# Fitting an antibody Fv to the signal transduction protein TRAP

Target, TRAP from Salinicoccus: MILIDKDQNYRVIIKENFASIRTNTETKYYTIIENRGDIENSGYCVLNNVYVNEGMEGPFEARFLSRQSNLDTVDGYKALRVMKSESDAYYVILSLWEEEEDFHNWQNSTQYQSTHKKRGTQSGLDRDVVDRAQSFNFRFSLGGE

Starting antibody Fv: VH: QVQLQESGPGLVKPSETLSLTCTVSGFSITGNVWHWVRQAPGKGLEWLGVIFSHGGSLYNTPFTSRLTISVDTSKNQFSLKLSSVTAADTAVYYCARFSDTDPDHWGQGTLVTVSS VL: EIVLTQSPDFQSVTPKEKVTITCRASQSIDKYLHWYQQKPDQSPKLLIKHATTLESGIPSRFSGSGSGTDFTLTINSLEAEDAATYYCQQDYDLDLTFGQGTKLEIK

Modelled complex:
């Protein structure tokens, strides 16, 4: 299965439990540790590159799974892949959406809920687990060749 | 600086298991992906499979039932086992590392003959 | 499976002539086609990466062109040392494949 950026800047290749992400400068390899939904080369793809602090892989993986269940009810959500880098401290959270607007609607809703619900919660996914300064995302429409 | 070296028996009997090891020096096996390629005498190059040092392996389709590639990070080695061999498995076997940015690294190759 | 078909299978060539070897992919592989040279009893040697990028240390008489499904390796002024077998190889997918090879011999 190949996900191709309409603008040709990114290619995501998935076979079995393995993936590669190609940019203009490099190819990086990943093991898929969680998957939901069917992947297809249409819609809107978000690659969330999360830098996980050394030794925090277990806490990250455990807490990410507990948060994943909320996406199943989100309008326009199609698929998810959690991918662990073979070469560095990154995890890539791939999410597939029907349209760009569906992702933005979810992001706005999640942001609001986070603001109101985080006050009473213990967060292990904050600064102890992930390095937000080194984390980033890429977003693109699918349908390239 | 970086070297890959194949080792193992050069003669294997039909129906037995071909077993080879690639020793990597000058470079860490961890954080890389590693390949096996073979070449029958007078024939072309044939990709066998790849191993991810912290994951599993992907195999070329004809070999999925007979081929196992494994890694031993403590010895900086990866290995190939091909079961139920026949004369068609007689070949030079190469281990290799491919990269978008670095030069390729190939072992020198080792001939394995399958003969009764 | 992505099949790579080379042409010709064999060519007898005269020094200083221009030689062209083609590789056709069974589907688009974008630029992810590489060229190797192999001399007898040696490991393959990478000549050209990503269809057109000449590897460091490779003579400038070698060049590559093409994208998508049709690719060409060119040797502009053949030297005697260029007698070898040439392979195209793709890594567009996670499964690698090689072309069947093109053998060049000197007349």
């Amino acid at each position: 299965m190949i996900l191709i950026d309409k603008d040709q800047n990114y290619r995501v290749i998935i076979k079995e439990n393995f993936a590669s992400i190609r940019t203009n400068t490099e190819t990086k390899y990943y093991t898929i540790i969680e998957n939901r939904g069917d992947i297809e080369n249409s819609g809107y793809c978000v690659l969330n590159n999360v830098y996980v602090n050394e030794g925090m892989e277990g806490p990250f993986e455990a807490r990410f799974l507990s948060r994943q269940s909320n996406l199943d009810t989100v309008d326009g959500y199609k698929a998810l892949r959690v991918m662990k880098s073979e070469s560095d401290a990154y995890y890539v959270i791939l999410s597939l959406w029907e349209e760009e607007e569906d992702f933005h609607n979810w992001q706005n809703s999640t942001q609001y809920q986070s603001t109101h619900k985080k006050r009473g919660t213990q967060s292990g996914l904050d600064r102890d687990v992930v390095d937000r300064a080194q984390s980033f995302n890429f977003r693109f429409s699918l349908g390239g060749e | 600086q970086v070297q890959l070296q194949e080792s193992g028996p050069g003669l294997v009997k039909p129906s037995e298991t071909l077993s080879l090891t690639c020793t990597v020096s000058g470079f860490s096996i961890t954080g890389n992906v590693w390949h096996w390629v073979r070449q029958a005498p007078g024939k072309g190059l044939e990709w066998l499979g790849v191993i991810f040092s912290h994951g599993g392996s992907l195999y070329n389709t004809p070999f999925t039932s007979r081929l196992t590639i494994s890694v031993d990070t403590s010895k900086n080695q990866f290995s190939l086992k091909l079961s139920s061999v026949t004369a068609a498995d007689t070949a030079v076997y190469y281990c290799a590392r491919f990269s978008d940015t670095d030069p390729d690294h190939w072992g020198q190759g080792t001939l394995v003959t399958v003969s009764s | 499976e992505i099949v790579l078909t080379q042409s010709p299978d064999f060519q007898s060539v005269t020094p200083k002539e221009k030689v062209t070897i083609t590789c056709r992919a069974s589907q688009s592989i974008d630029k992810y086609l590489h060229w190797y040279q192999q001399k007898p009893d040696q490991s393959p040697k990478l000549l050209i990466k990503h269809a057109t990028t000449l590897e460091s240390g490779i003579p400038s008489r070698f060049s590559g062109s093409g994208s998508g499904t049709d690719f060409t390796l060119t040797i502009n002024s053949l030297e005697a040392e260029d007698a070898a077998t040439y392979y195209c190889q793709q890594d567009y997918d996670l499964d690698l494949t090689f072309g069947q090879g093109t053998k060049l011999e000197i007349k």

The site is a set of TRAP strands and their adjoining loops, where the aromatic F18 and Y29 lie among charged residues such as R11, K15, R22 and E86. Antibody residues are labelled heavy or light, and unlabelled residues belong to the target. Numbering is sequential along each chain and follows no antibody scheme.

All structures and binding effects here are computed, not measured. Each variant is compared with the working design, the best sequence so far.

## CDR-L3 and the aromatic patch

Light L94→F changes a leucine that rests against I13, K15, F18 and Y29. Predicted affinity increases, and the mutation enters the working design. The phenylalanine keeps those neighbors and also reaches I14, A19 and S20, so the larger ring probably covers this largely nonpolar surface more fully.

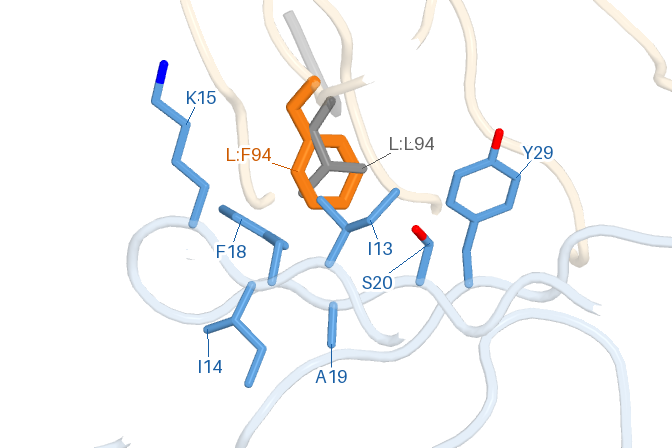
Light L94→F, with the old side chain in gray, the new one in orange and target residues, including I13, F18 and Y29, in blue. These views use one predicted model apiece and draw its polar contacts as dashes; only those that persist from model to model count as bonds in the text.

## CDR-H2 beside F18 and E86

Heavy L58→H replaces a leucine lying against K15, E16 and F18. Predicted binding is much weaker, so leucine stays. The histidine cannot be placed reliably in the model, which leaves no contacts to explain the loss in this setting.

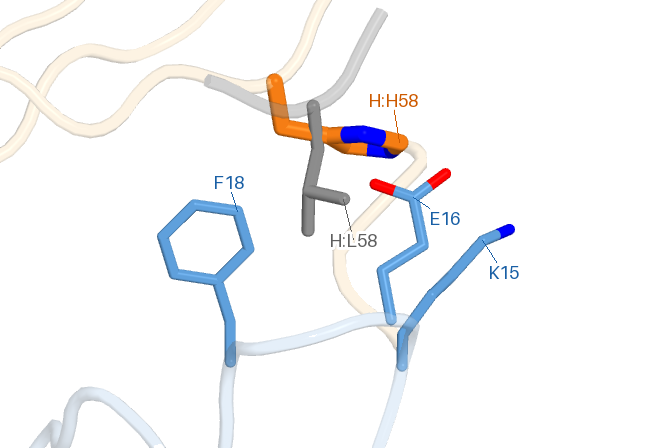
Heavy L58→H with target K15, E16 and F18.

Heavy F52→Y adds a hydroxyl to a ring that contacts F18, Y29 and E86. The variant comes out far behind in the prediction and is dropped. The tyrosine's position is uncertain. One possibility is that this spot has no room for a longer side chain.

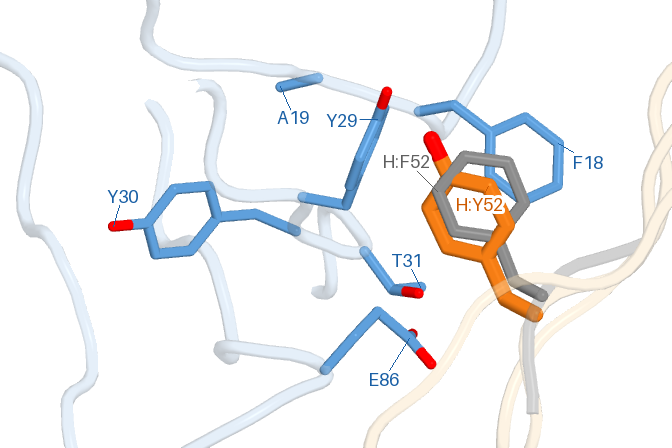
Heavy F52→Y with target residues including F18, Y29, T31 and E86.

Heavy H54→N alters a histidine that only grazes K84 and E86. Predicted affinity is about the same, and the working design keeps histidine. Asparagine forms hydrogen bonds to T31 and E86, but these may do little more than replace bonds to water.

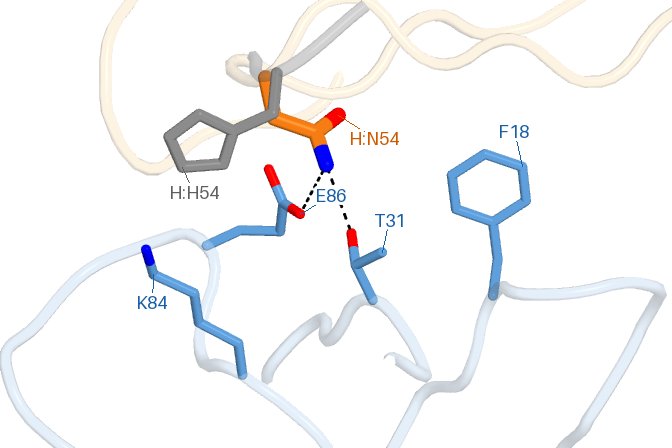
Heavy H54→N with target F18, T31, K84 and E86.

## CDR-H3 and CDR-H1 along T25 to Y29

Heavy D100→R reverses the charge of a CDR-H3 aspartate that hydrogen-bonds to both the backbone and the side chain of T27. The mutation is computed to be unfavorable and is set aside. Arginine finds no stable partner on the target, and the salt bridge between light D91 and R22 also disappears. Losing the T27 bonds is a likely cost, perhaps compounded by a positive charge near R22.

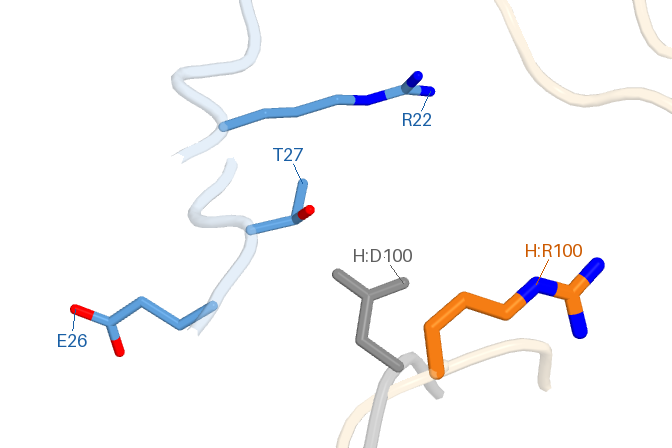
Heavy D100→R with target R22, E26 and T27.

Next door, heavy T101→Q lengthens a residue that just brushes T25. Predicted binding is essentially unchanged, so threonine remains. Glutamine leans against E26, a contact that seems to add little.

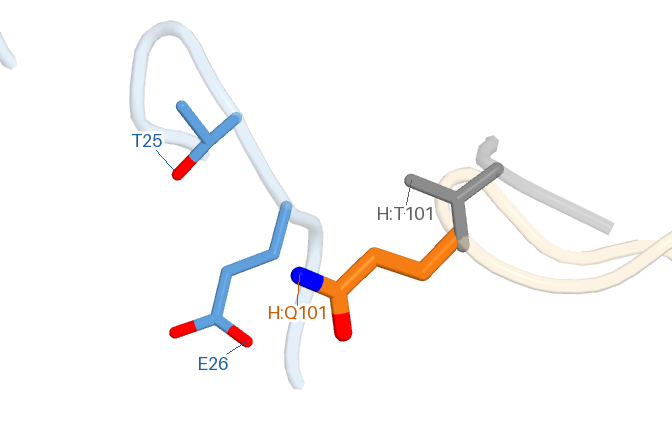
Heavy T101→Q with target T25 and E26.

Heavy D100→Y puts an aromatic ring in place of the aspartate bonded to T27. Predicted affinity decreases, and the variant is not kept. Tyrosine makes no lasting target contact, and a new hydrogen bond from light Y32 to R11 apparently cannot make up for the missing T27 bonds.

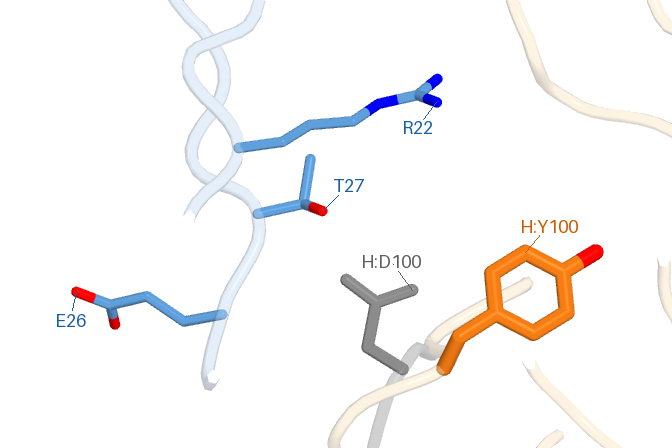
Heavy D100→Y with target R22, E26 and T27.

In CDR-H1, heavy V33→M exchanges a valine touching Y29 for a longer, flexible side chain. The variant comes out level in the prediction, and valine stays. Methionine still touches Y29, while other contacts shift. Heavy H54 settles against K84 and bonds to the S85 backbone, and light K31 bonds to the N24 backbone. Meanwhile, heavy F52 loses Y29 and light Y32 loses R11. These gains and losses plausibly cancel.

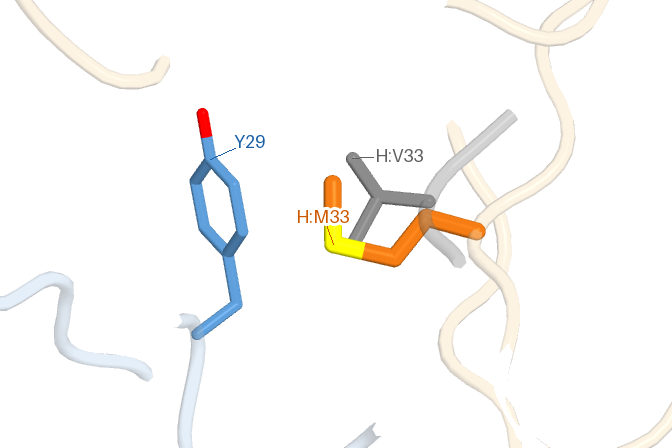
Heavy V33→M with target Y29.

Heavy D100→I swaps the aspartate that holds T27 for a branched hydrocarbon. Predicted affinity is lower, so aspartate is retained. Isoleucine does lie against T27, and light Y32 gains a hydrogen bond to R11, but a nonpolar side chain cannot reproduce the aspartate's bonds. With three chemically different replacements all behind, those bonds appear to matter more than simple contact.

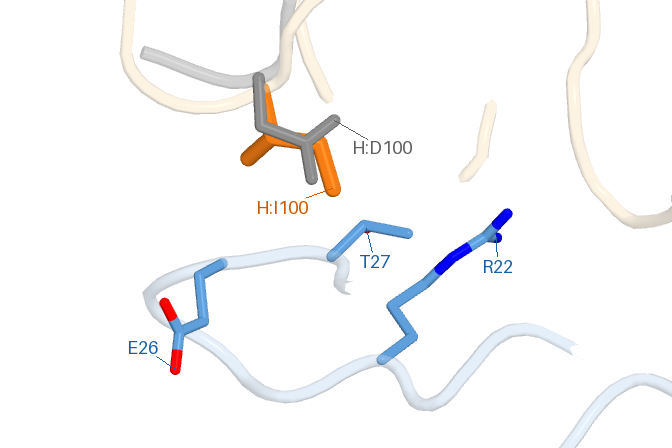
Heavy D100→I with target R22, E26 and T27.

## CDR-H2 against F18 and Y29

Heavy F52→T puts a small polar residue in place of the ring touching F18, Y29 and E86. Predicted binding is stronger, and the mutation joins light F94 in the working design.

Threonine keeps contact with F18 and forms a hydrogen bond to T31. The backbones of heavy G31 and heavy N32 now bond to E86, and heavy V50 meets F18. Some packing is lost: heavy L58 with E16, light Y32 with R11, and light F94 with K15. The smaller residue probably lets the heavy-chain loops settle closer to the target, which would also fit the poor result with tyrosine.

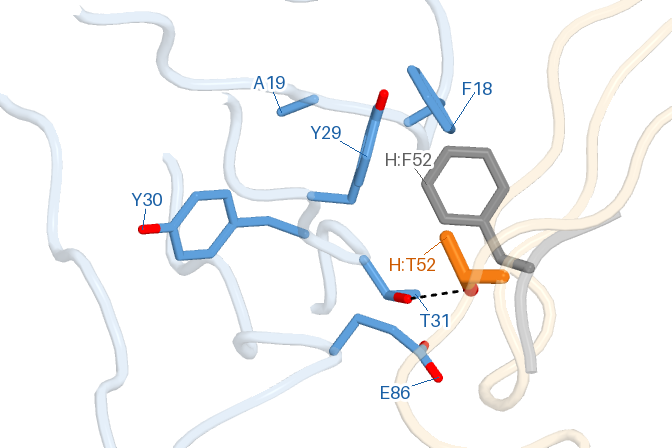
Heavy F52→T with target residues including F18, Y29, T31 and E86.

## CDR-L3 beside R11

Light Y92→E introduces a negative charge where tyrosine rests on I2 and R11. The variant comes out behind in the prediction, and tyrosine stays. Glutamate forms a salt bridge with R11, but the ring's packing is gone, and light F94 loses contact with S20, R22 and T27. The tyrosine may help seat the whole loop in a way that a charge pair does not.

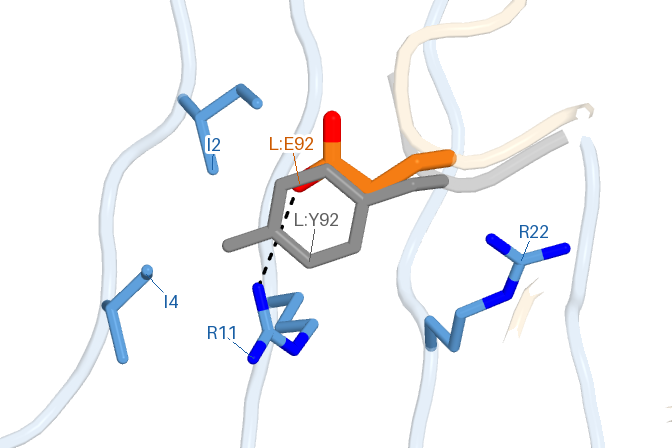
Light Y92→E with target I2, I4, R11 and R22.

## The stretch from K15 to F18

Heavy L58→H is now made alongside heavy T52, in a design where the leucine touches K15 and F18. Predicted affinity is higher, and histidine is carried forward. It touches the same two residues, so the contacts alone do not explain the gain.

The same mutation is computed to be strongly unfavorable alongside heavy F52. Since heavy position 52 is the only sequence difference between the two settings, threonine may give the histidine ring room to fit against F18. A rejected mutation can deserve another look once its surroundings change.

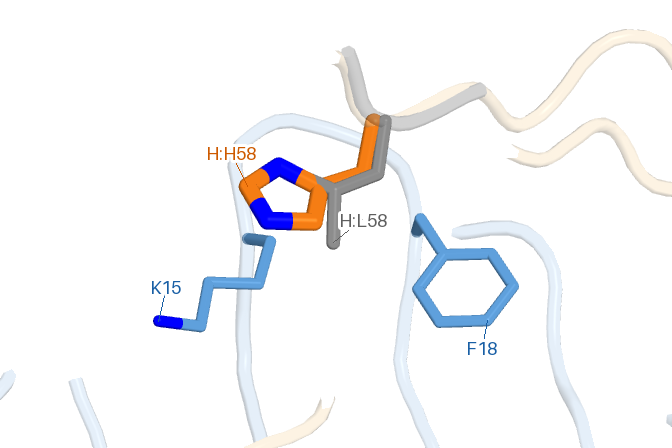
Heavy L58→H with target K15 and F18.

Light D95→T removes the charge from a CDR-L3 residue that forms a salt bridge with K15. Predicted affinity hardly moves, and aspartate is kept. Threonine hydrogen-bonds to K15, light D93 takes over the salt bridge, and light Y32 bonds to R11. The nearby acid probably compensates for the one removed.

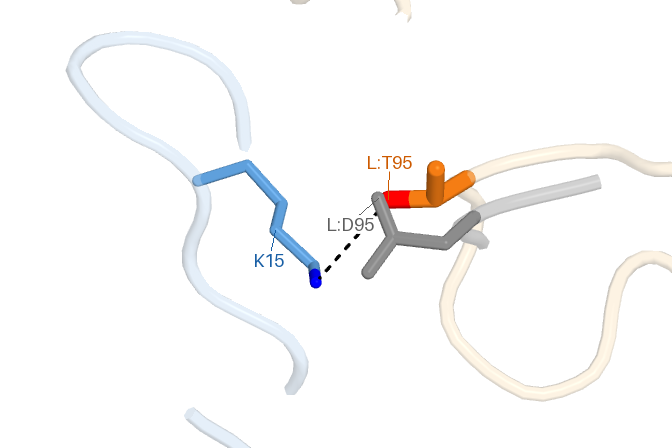
Light D95→T with target K15.

Heavy G55→T adds a side chain to a CDR-H2 glycine whose backbone bonds to N17. The mutation is computed to be roughly neutral and is not adopted. The N17 bond persists, presumably because it needs no particular side chain, and a new bond from heavy H54 to E86 brings no clear benefit.

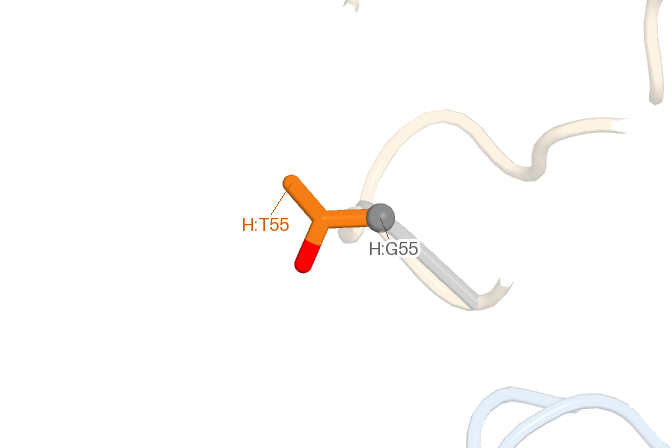
Heavy G55→T, with no target residue near enough to be drawn.

## The interface as a whole

The best design carries light L94→F / heavy F52→T / heavy L58→H. Its predicted binding is much stronger than that of the starting Fv, and its interface is modelled with confidence.

Final sequence: VH: QVQLQESGPGLVKPSETLSLTCTVSGFSITGNVWHWVRQAPGKGLEWLGVITSHGGSHYNTPFTSRLTISVDTSKNQFSLKLSSVTAADTAVYYCARFSDTDPDHWGQGTLVTVSS VL: EIVLTQSPDFQSVTPKEKVTITCRASQSIDKYLHWYQQKPDQSPKLLIKHATTLESGIPSRFSGSGSGTDFTLTINSLEAEDAATYYCQQDYDFDLTFGQGTKLEIK

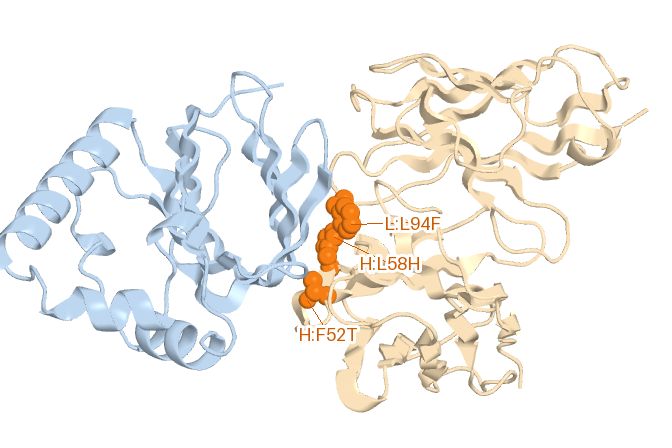
The whole final complex, with the target in pale blue, the antibody in pale orange and the mutated side chains as orange spheres.

The predictions favor a large aromatic side chain at light 94, covering I13, F18 and Y29. At heavy 52 they favor the small, polar threonine, which touches F18 and bonds to T31 while neighboring loop backbones engage E86. Histidine at heavy 58 is favored alongside that threonine.

They also favor keeping aspartate at heavy 100 for its bonds to T27, and tyrosine at light 92 against I2 and R11. The acidic light D30, light D91 and light D95 pair with R11, R22 and K15, respectively. The first two are not varied here, and the last tolerates threonine.

The predictions disfavor tyrosine at heavy 52, histidine at heavy 58 combined with heavy F52, giving up the T27 bonds, and trading the light Y92 ring for a salt bridge. The mutations tried at heavy 33, 54, 55 and 101 leave predicted affinity about the same, so an added contact is not in itself a reason to keep a change.